Changes to a minibinder against HrpB1

The target is the type III secretion protein HrpB1 from Burkholderiaceae, possibly a single domain of it.

Target sequence: MHRSGGTSANRAASDAALPAHPSYAQCRDEVVGMLLKIFSLGLKDAPREDLEDILLALRVLRRDALALELGEVRLRIRETDWIGAVRLLKRLESVDKSNAASIALLAGCLFKLQDDEWRRYVANLLGDGANGAALALVSRFIETSETVRHLPNGPAVDDLRTRIADVLRTGGMSTY

Starting binder sequence: MKKFKIKKDQSKEELILQLADYFEENGVPNGQDFLKGLYFVFKDSSLATIKTIVKLAVRFVEEQ

Predicted structure:
Amino acid sequence: MHRSGGTSANRAASDAALPAHPSYAQCRDEVVGMLLKIFSLGLKDAPREDLEDILLALRVLRRDALALELGEVRLRIRETDWIGAVRLLKRLESVDKSNAASIALLAGCLFKLQDDEWRRYVANLLGDGANGAALALVSRFIETSETVRHLPNGPAVDDLRTRIADVLRTGGMSTY
Amino acid sequence: MKKFKIKKDQSKEELILQLADYFEENGVPNGQDFLKGLYFVFKDSSLATIKTIVKLAVRFVEEQ
């Protein structure tokens, strides 16, 4: 079946489908996921105001999504608002103590603030076992050498765990 | 494969419609639902904001 150009259908849908009610909150998860990926791409170089508008749109569509709260955190980290990021991350921790990505970001922000509490969170990540993504995430904050930019696989995760454990043990102090 | 170009003097609505067509032409599912969400939420945003969102959406399609 051939429909006449999407332009005409969209214009008619725009008039008749202009929502008078919150039916947009029922937007499919795939569309919300696409907006989140667009936001993540924008973190590299988009203006803060535009990223804030995308977050506002996401909040209209999905009020309490964890990915949205992590998006807020990532924006504050980009703006070097470590205190603001920590406040958000501690709120998330109070709701879900087991999210490894949140713990990694919290440790990283605390490290930037020179708040020794980062050590407890890094120890948690090391003791939790096999979350290479979270270890890679925290390493971007606490390691002075080359950072991991890709999700590590088995041998690379073991190397990463060792390097992070060494940082935790030394605390960044040079005794040599 | 298909290129997306923002034209001089496009309205916000024209950009959103063009993006929806681009998604459909490139096999991105849910283009109509995406258009509905964008239209409602971003209709009061500036043209500059809409252009940023559209450029990022095109990058998302190209990087898949």
């Amino acid at each position: 079946m051939h429909r006449s150009g999407g332009t005409s259908a969209n214009r008619a849908a725009s008039d008749a489908a202009l929502p008078a009610h919150p039916s947009y909150a029922q937007c499919r998860d795939e569309v919300v996921g696409m907006l989140l990926k667009i936001f993540s791409l924008g973190l590299k170089d988009a203006p803060r105001e535009d990223l804030e508008d995308i977050l506002l749109a996401l909040r209209v569509l999905r009020r309490d999504a964890l990915a949205l709260e992590l998006g807020e955190v990532r924006l504050r980290i980009r703006e070097t608002d470590w205190i603001g990021a920590v406040r958000l991350l501690k709120r998330l921790e109070s709701v879900d103590k087991s999210n490894a990505a949140s713990i990694a970001l919290l440790a990283g922000c605390l490290f930037k603030l020179q708040d020794d509490e980062w050590r407890r969170y890094v120890a948690n990540l090391l003791g939790d076992g096999a979350n290479g993504a979270a270890l890679a995430l925290v390493s971007r904050f606490i390691e002075t050498s080359e950072t991991v930019r890709h999700l590590p696989n088995g041998p690379a995760v073991d190397d990463l765990r060792t390097r992070i454990a060494d940082v935790l043990r030394t605390g960044g102090m040079s005794t040599y | 494969m298909k290129k997306f170009k923002i034209k001089k003097d496009q309205s916000k609505e024209e950009l959103i419609l063009q993006l929806a067509d681009y998604f459909e032409e490139n096999g991105v599912p849910n283009g109509q639902d995406f258009l509905k969400g964008l239209y409602f939420v971003f209709k009061d945003s500036s043209l500059a904001t809409i252009k940023t969102i559209v450029k990022l959406a095109v990058r998302f399609v190209e990087e898949q």

Every structure and binding outcome here comes from prediction, and none has been measured.

The first variant changes the binder's Gln32 to Arg and Ala48 to Ser, and the model says its interface is about as strong as that of the starting design, our baseline. Position 32, in helix 2, makes no steady target contact with either side chain, while position 48, in helix 3, only grazes the target's Asp50. The binder shifts and its Ala57 loses contact with the target's Ile38, at no apparent cost. Neither change is kept.

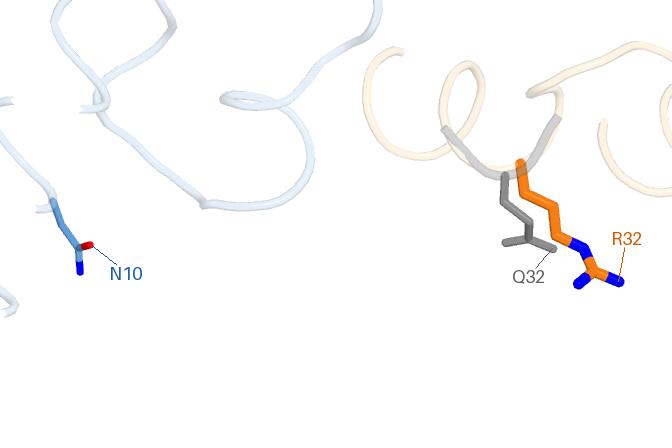
Gln32 to Arg with the target's Asn10, showing the old side chain in gray, the new one in orange and the target in blue. Dashes in these pictures mark polar contacts in a single prediction; a bond that most other predictions lack is treated as absent in the text.

With Thr52 to Ser, in helix 3, the binder is predicted to engage the target less strongly than the baseline does. Both residues hydrogen-bond to the target's Asp50 and lie against it. However, the binder moves, and its Phe60 replaces Leu56 against the target's Ile38. Threonine's extra methyl group may help hold the helix in register, so Thr52 stays.

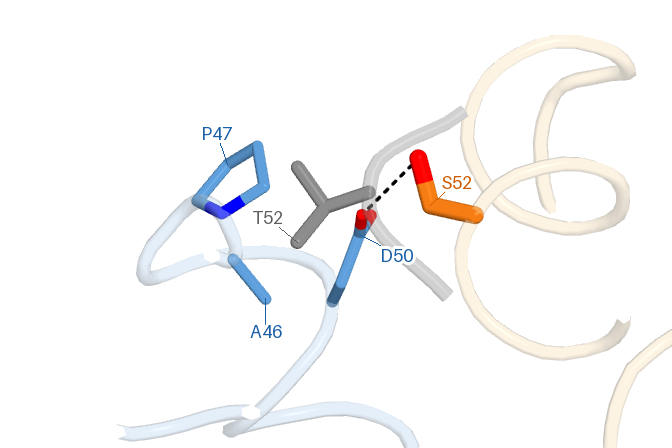
Thr52 to Ser with the target's Ala46, Pro47 and Asp50.

If Gln32 to Tyr and Thr49 to Ser are tested together, the variant should come out behind the baseline. Tyr32 finds no steady partner. In helix 3, Thr49 hydrogen-bonds to the target's Asp50 and rests against Asp50 and Asp53, whereas serine hydrogen-bonds to both but loses the packing. The binder's Leu56 and Ala57 also part from the target's Leu41 and Ile38, respectively. Lost packing may outweigh the added hydrogen bond, though Tyr32 could contribute. Both changes are dropped.

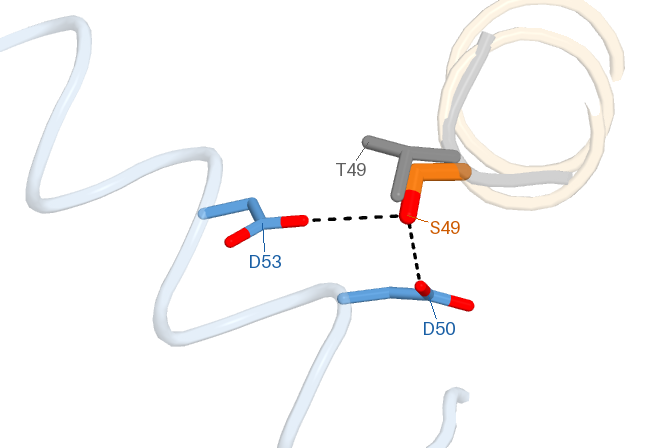
Thr49 to Ser with the target's Asp50 and Asp53, the old binder laid onto the new pose.

For Asn30 to Gly with Tyr39 to Arg, the model predicts a weaker interface. The binder's loop residue Asn30 hydrogen-bonds to the target's Arg28, while glycine, lacking a side chain, merely brushes Glu30. In helix 2, Tyr39 hydrogen-bonds to the target's Ser14, and arginine finds no lasting replacement. The binder shifts, losing among other contacts the salt bridge from its Asp33 to Arg28. Either change could be responsible, and neither is kept.

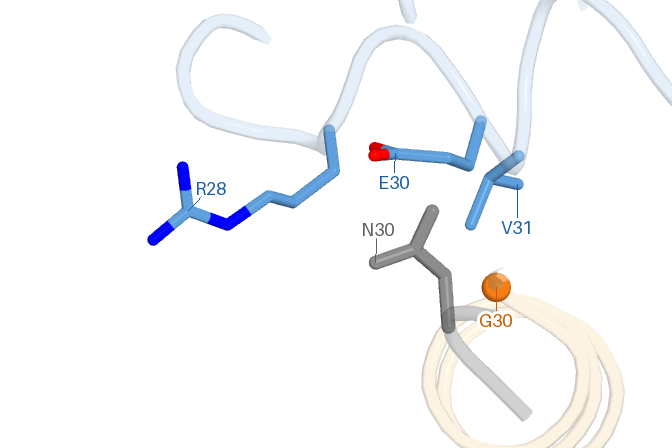
Asn30 to Gly with the target's Arg28, Glu30 and Val31.

The variant with Val41 to Met and Arg59 to Glu is predicted to bind more strongly than the baseline. In helix 2, Val41 touches the target's Ala57, and the longer, flexible methionine reaches Val60 as well. In helix 3, Arg59 makes a salt bridge with the target's Asp45 and a hydrogen bond to the backbone of Leu41; glutamate instead pairs with Lys44. The binder shifts and its Asp33 loses the bridge to Arg28. Wider hydrophobic contact, the new charge pair or both could explain the gain. This variant becomes the baseline.

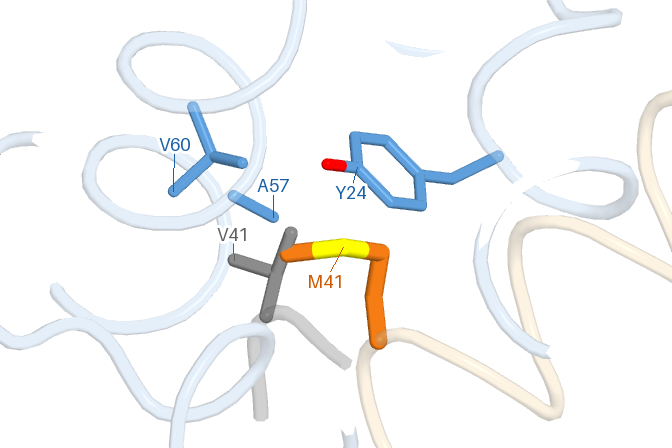
Val41 to Met with the target's Tyr24, Ala57 and Val60.

Tested together, Asp33 to Pro and Leu56 to Phe should fall far behind the baseline. Asp33, in helix 2, only skims the target's Cys27 and Val31, but Leu56, in helix 3, sits against Ile38, Leu41 and Gly42. The variant has no reliable predicted placement, so its contacts cannot be read. Proline may disturb the helix, and a rigid ring may fit poorly where leucine sat. Both are discarded.

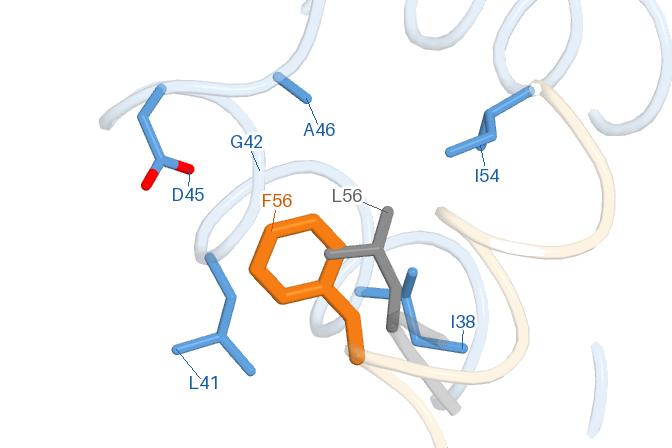
Leu56 to Phe with the target's Ile38, Leu41, Gly42 and neighbors.

Changing Asp33 to Tyr and Leu56 to Thr greatly weakens the interface, according to the model, which cannot place this binder with confidence. Threonine is shorter and more polar than leucine, and would probably cover the target's Ile38 and Leu41 poorly. Tyrosine also adds bulk near the target's Cys27 and Val31, so the cause is uncertain. The baseline stands.

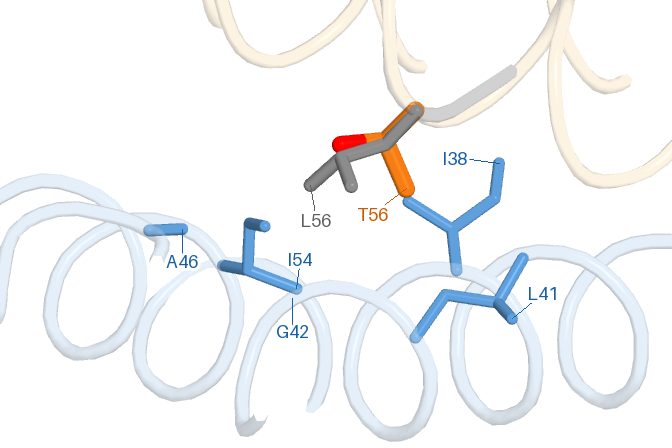
Leu56 to Thr with the target's Ile38, Leu41, Gly42 and neighbors, the variant laid onto the earlier pose.

With Phe40 to Val and Glu63 to Arg, the binder is expected to engage the target about as strongly as the baseline does. In helix 2, Phe40 lies against the target's Tyr24, while the smaller valine just grazes Leu18. Near the end of helix 3, arginine settles against the target's Leu41, which Glu63 hardly reaches. A loss and a gain may cancel, or both may matter little. Neither change is carried forward.

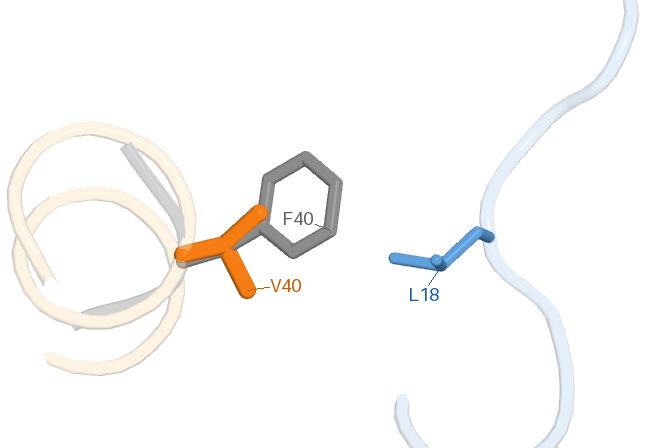
Phe40 to Val with the target's Leu18, the old binder laid onto the new pose.

A variant with Leu56 to Ala and Ala57 to Gly should finish well behind the baseline, and no dependable binding arrangement emerges for it. Alanine removes most of the side chain that covers the target's Ile38, Leu41 and Gly42. The binder's Ala57 has only a glancing contact with Ile38, but glycine there could loosen helix 3. Both changes are dropped.

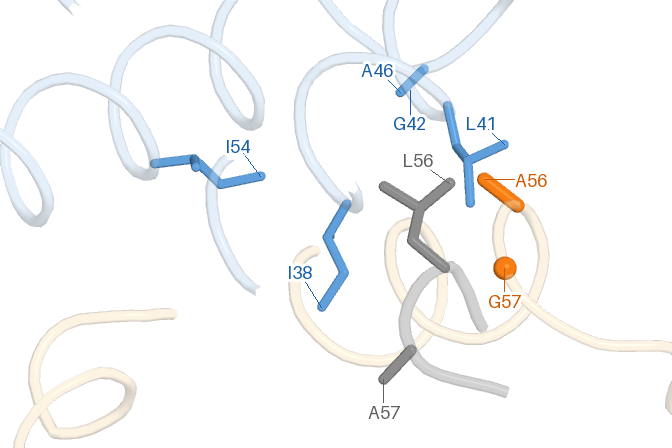
Leu56 to Ala and Ala57 to Gly with the target's Ile38, Leu41, Gly42 and neighbors, the variant laid onto the earlier pose.

For Phe42 to Ile with Leu56 to Tyr, the model predicts a much weaker interface. Tyrosine keeps leucine's partners, reaches the target's Ala46 and hydrogen-bonds to Asp45. But Phe42, in helix 2, covers the target's Asp53, Ile54 and Ala57, and isoleucine holds none of them. As the binder shifts, its Met41 trades the target's Val60 for Leu35, and its Asp33 regains Arg28. Losing the ring at 42 or accommodating one at 56 may outweigh the added contacts. Neither change is kept.

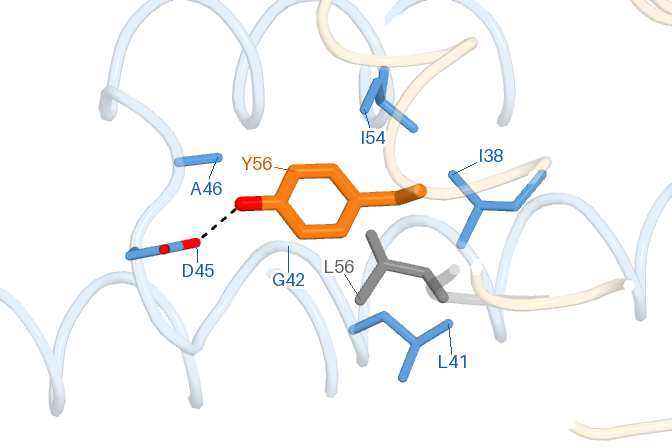
Leu56 to Tyr with the target's Ile38, Leu41, Gly42, Asp45, Ala46 and Ile54.

The variant with Phe40 to Pro and Leu56 to Ile is predicted to bind far less strongly than the baseline, and its position on the target is unresolved. Proline removes the ring that meets the target's Tyr24 and probably strains helix 2. Isoleucine is as hydrophobic as leucine but branches closer to the backbone, which may spoil the fit against the target's Ile38 and Leu41. The effects cannot be separated, and the baseline stays.

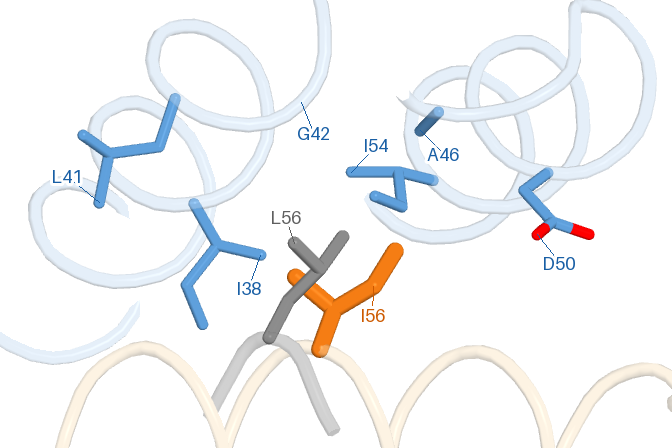
Leu56 to Ile with the target's Ile38, Leu41, Gly42 and neighbors.

If Thr52 to His and Phe60 to Tyr are tested together, the result should trail the baseline by a wide margin. Thr52 hydrogen-bonds to the target's Asp50, and Phe60, also in helix 3, rests on Met34, Lys37 and Leu41. The variant yields no trustworthy complex. Histidine may be too bulky beside Asp50, and tyrosine adds a polar hydroxyl, but this pair alone cannot tell us which matters. It is set aside.

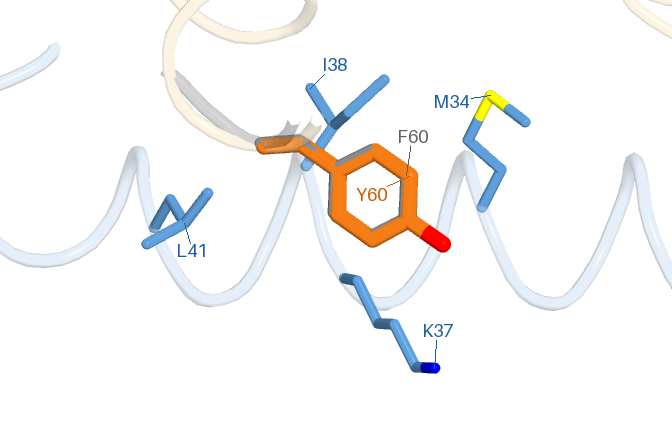
Phe60 to Tyr with the target's Met34, Lys37, Ile38 and Leu41.

The model says Glu59 to Trp, on its own, sharply weakens the interface, leaving no convincing placement for the binder. Glutamate makes a salt bridge with the target's Lys44, which a large, neutral ring cannot do. Arginine also found a charged partner from here, so this site seems to suit a flexible, charged side chain. Glu59 remains.

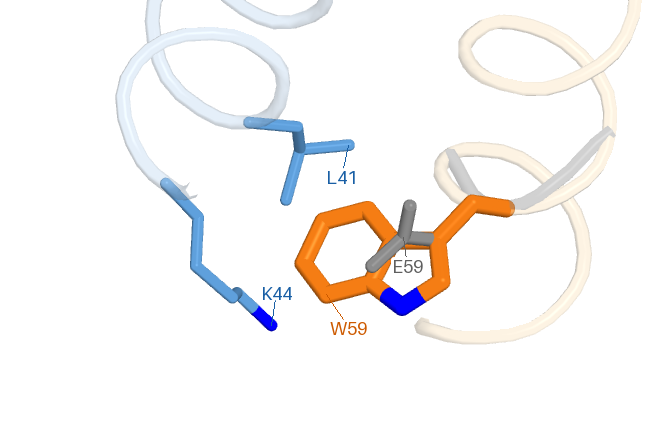
Glu59 to Trp with the target's Leu41 and Lys44, the variant laid onto the earlier pose.

With Asp33 to Glu and Phe60 to Tyr, the binder is predicted to engage the target more strongly than the baseline does. Glu33 only brushes the target's Val31, and Tyr60 keeps Met34 and Lys37 while losing Leu41. These contacts do not explain the gain, and neither change can take sole credit. Tyrosine is evidently acceptable here, which points to His52 as the likelier problem in the earlier pairing. Both changes enter the baseline.

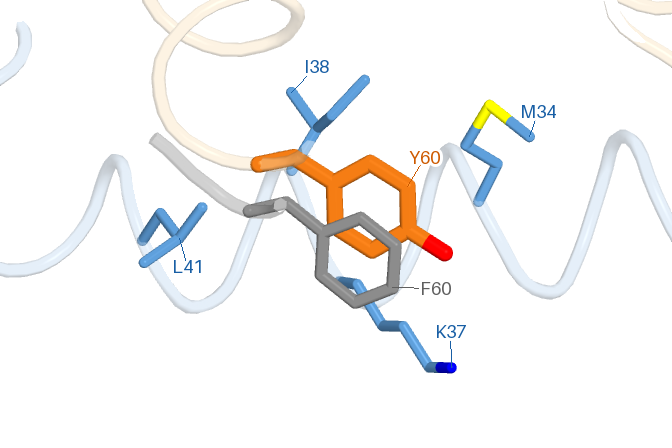
Phe60 to Tyr with the target's Met34, Lys37, Ile38 and Leu41.

Tested alone, Gly37 to Val should come out ahead of the baseline. This glycine in helix 2 scarcely reaches the target's Tyr24, whereas valine nestles against Tyr24, Cys27 and Val31. The binder's Glu33 also settles onto Val31 and gains a hydrogen bond to the backbone of the target's Arg28. Valine appears to fill an empty hydrophobic space and steady the neighboring contacts. It is carried forward.

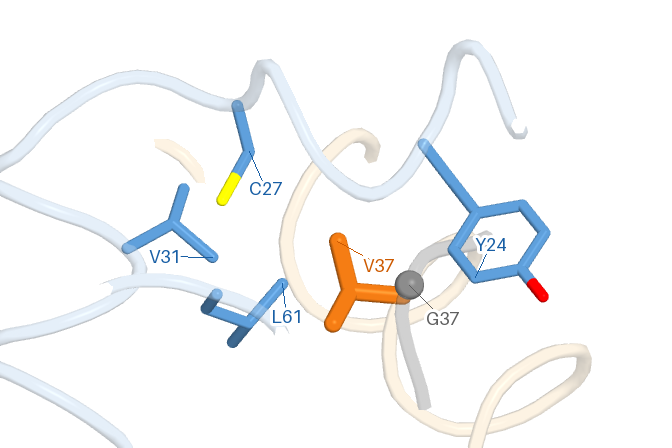
Gly37 to Val with the target's Tyr24, Cys27, Val31 and Leu61.

For Leu47 to Val, the model predicts an interface of about the same strength. Neither side chain at this helix 3 position makes steady contact with the target, which probably explains the small effect. The binder's Glu33 loses a salt bridge with the target's Arg28 without an evident penalty. The change is not kept.

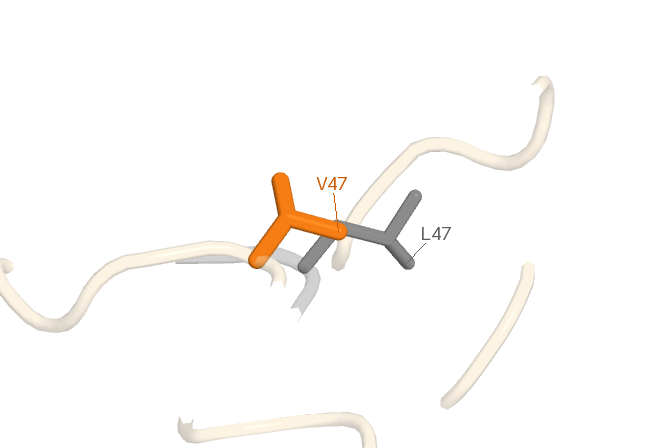
Leu47 to Val, with no target residue close enough to be drawn.

The best design overall combines Asp33 to Glu, Gly37 to Val, Val41 to Met, Arg59 to Glu and Phe60 to Tyr. It is predicted to bind far better than the starting design, with a confidently modelled interface.

Final binder sequence: MKKFKIKKDQSKEELILQLADYFEENGVPNGQEFLKVLYFMFKDSSLATIKTIVKLAVEYVEEQ

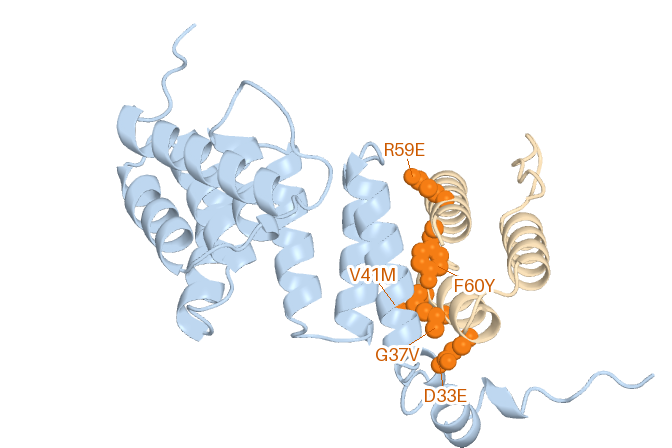
The final complex, with the target pale blue, the binder pale orange and side chains that differ from the start as orange spheres.

The predictions favor a binder that covers this target's hydrophobic surface with closely fitting side chains. In helix 2, Phe34 lies on the target's Val31, Met34, Leu35 and Ile38, although it was never varied. Val37, the only gain traced to a single change, fills the space by the target's Tyr24, Cys27 and Val31. Met41 reaches the target's Tyr24, Ala57 and Val60, and aromatic Phe42 covers Asp53, Ile54 and Ala57. In helix 3, Leu56 meets the target's Ile38, Leu41 and Gly42, and Tyr60 rests on Met34 and Lys37.

Around this core, the predictions favor matched polar partners: the binder's Asn30 and Glu33 for the target's Arg28, Thr49 and Thr52 for Asp50, and Glu59 for Lys44. Changes at binder positions 47 and 48 appear to offer little. The predictions argue against serine for either threonine, histidine at 52, tryptophan at 59 and proline within helix 2. They also argue for leaving Leu56 alone, since every variant replacing it fared far worse, though each carried a second change.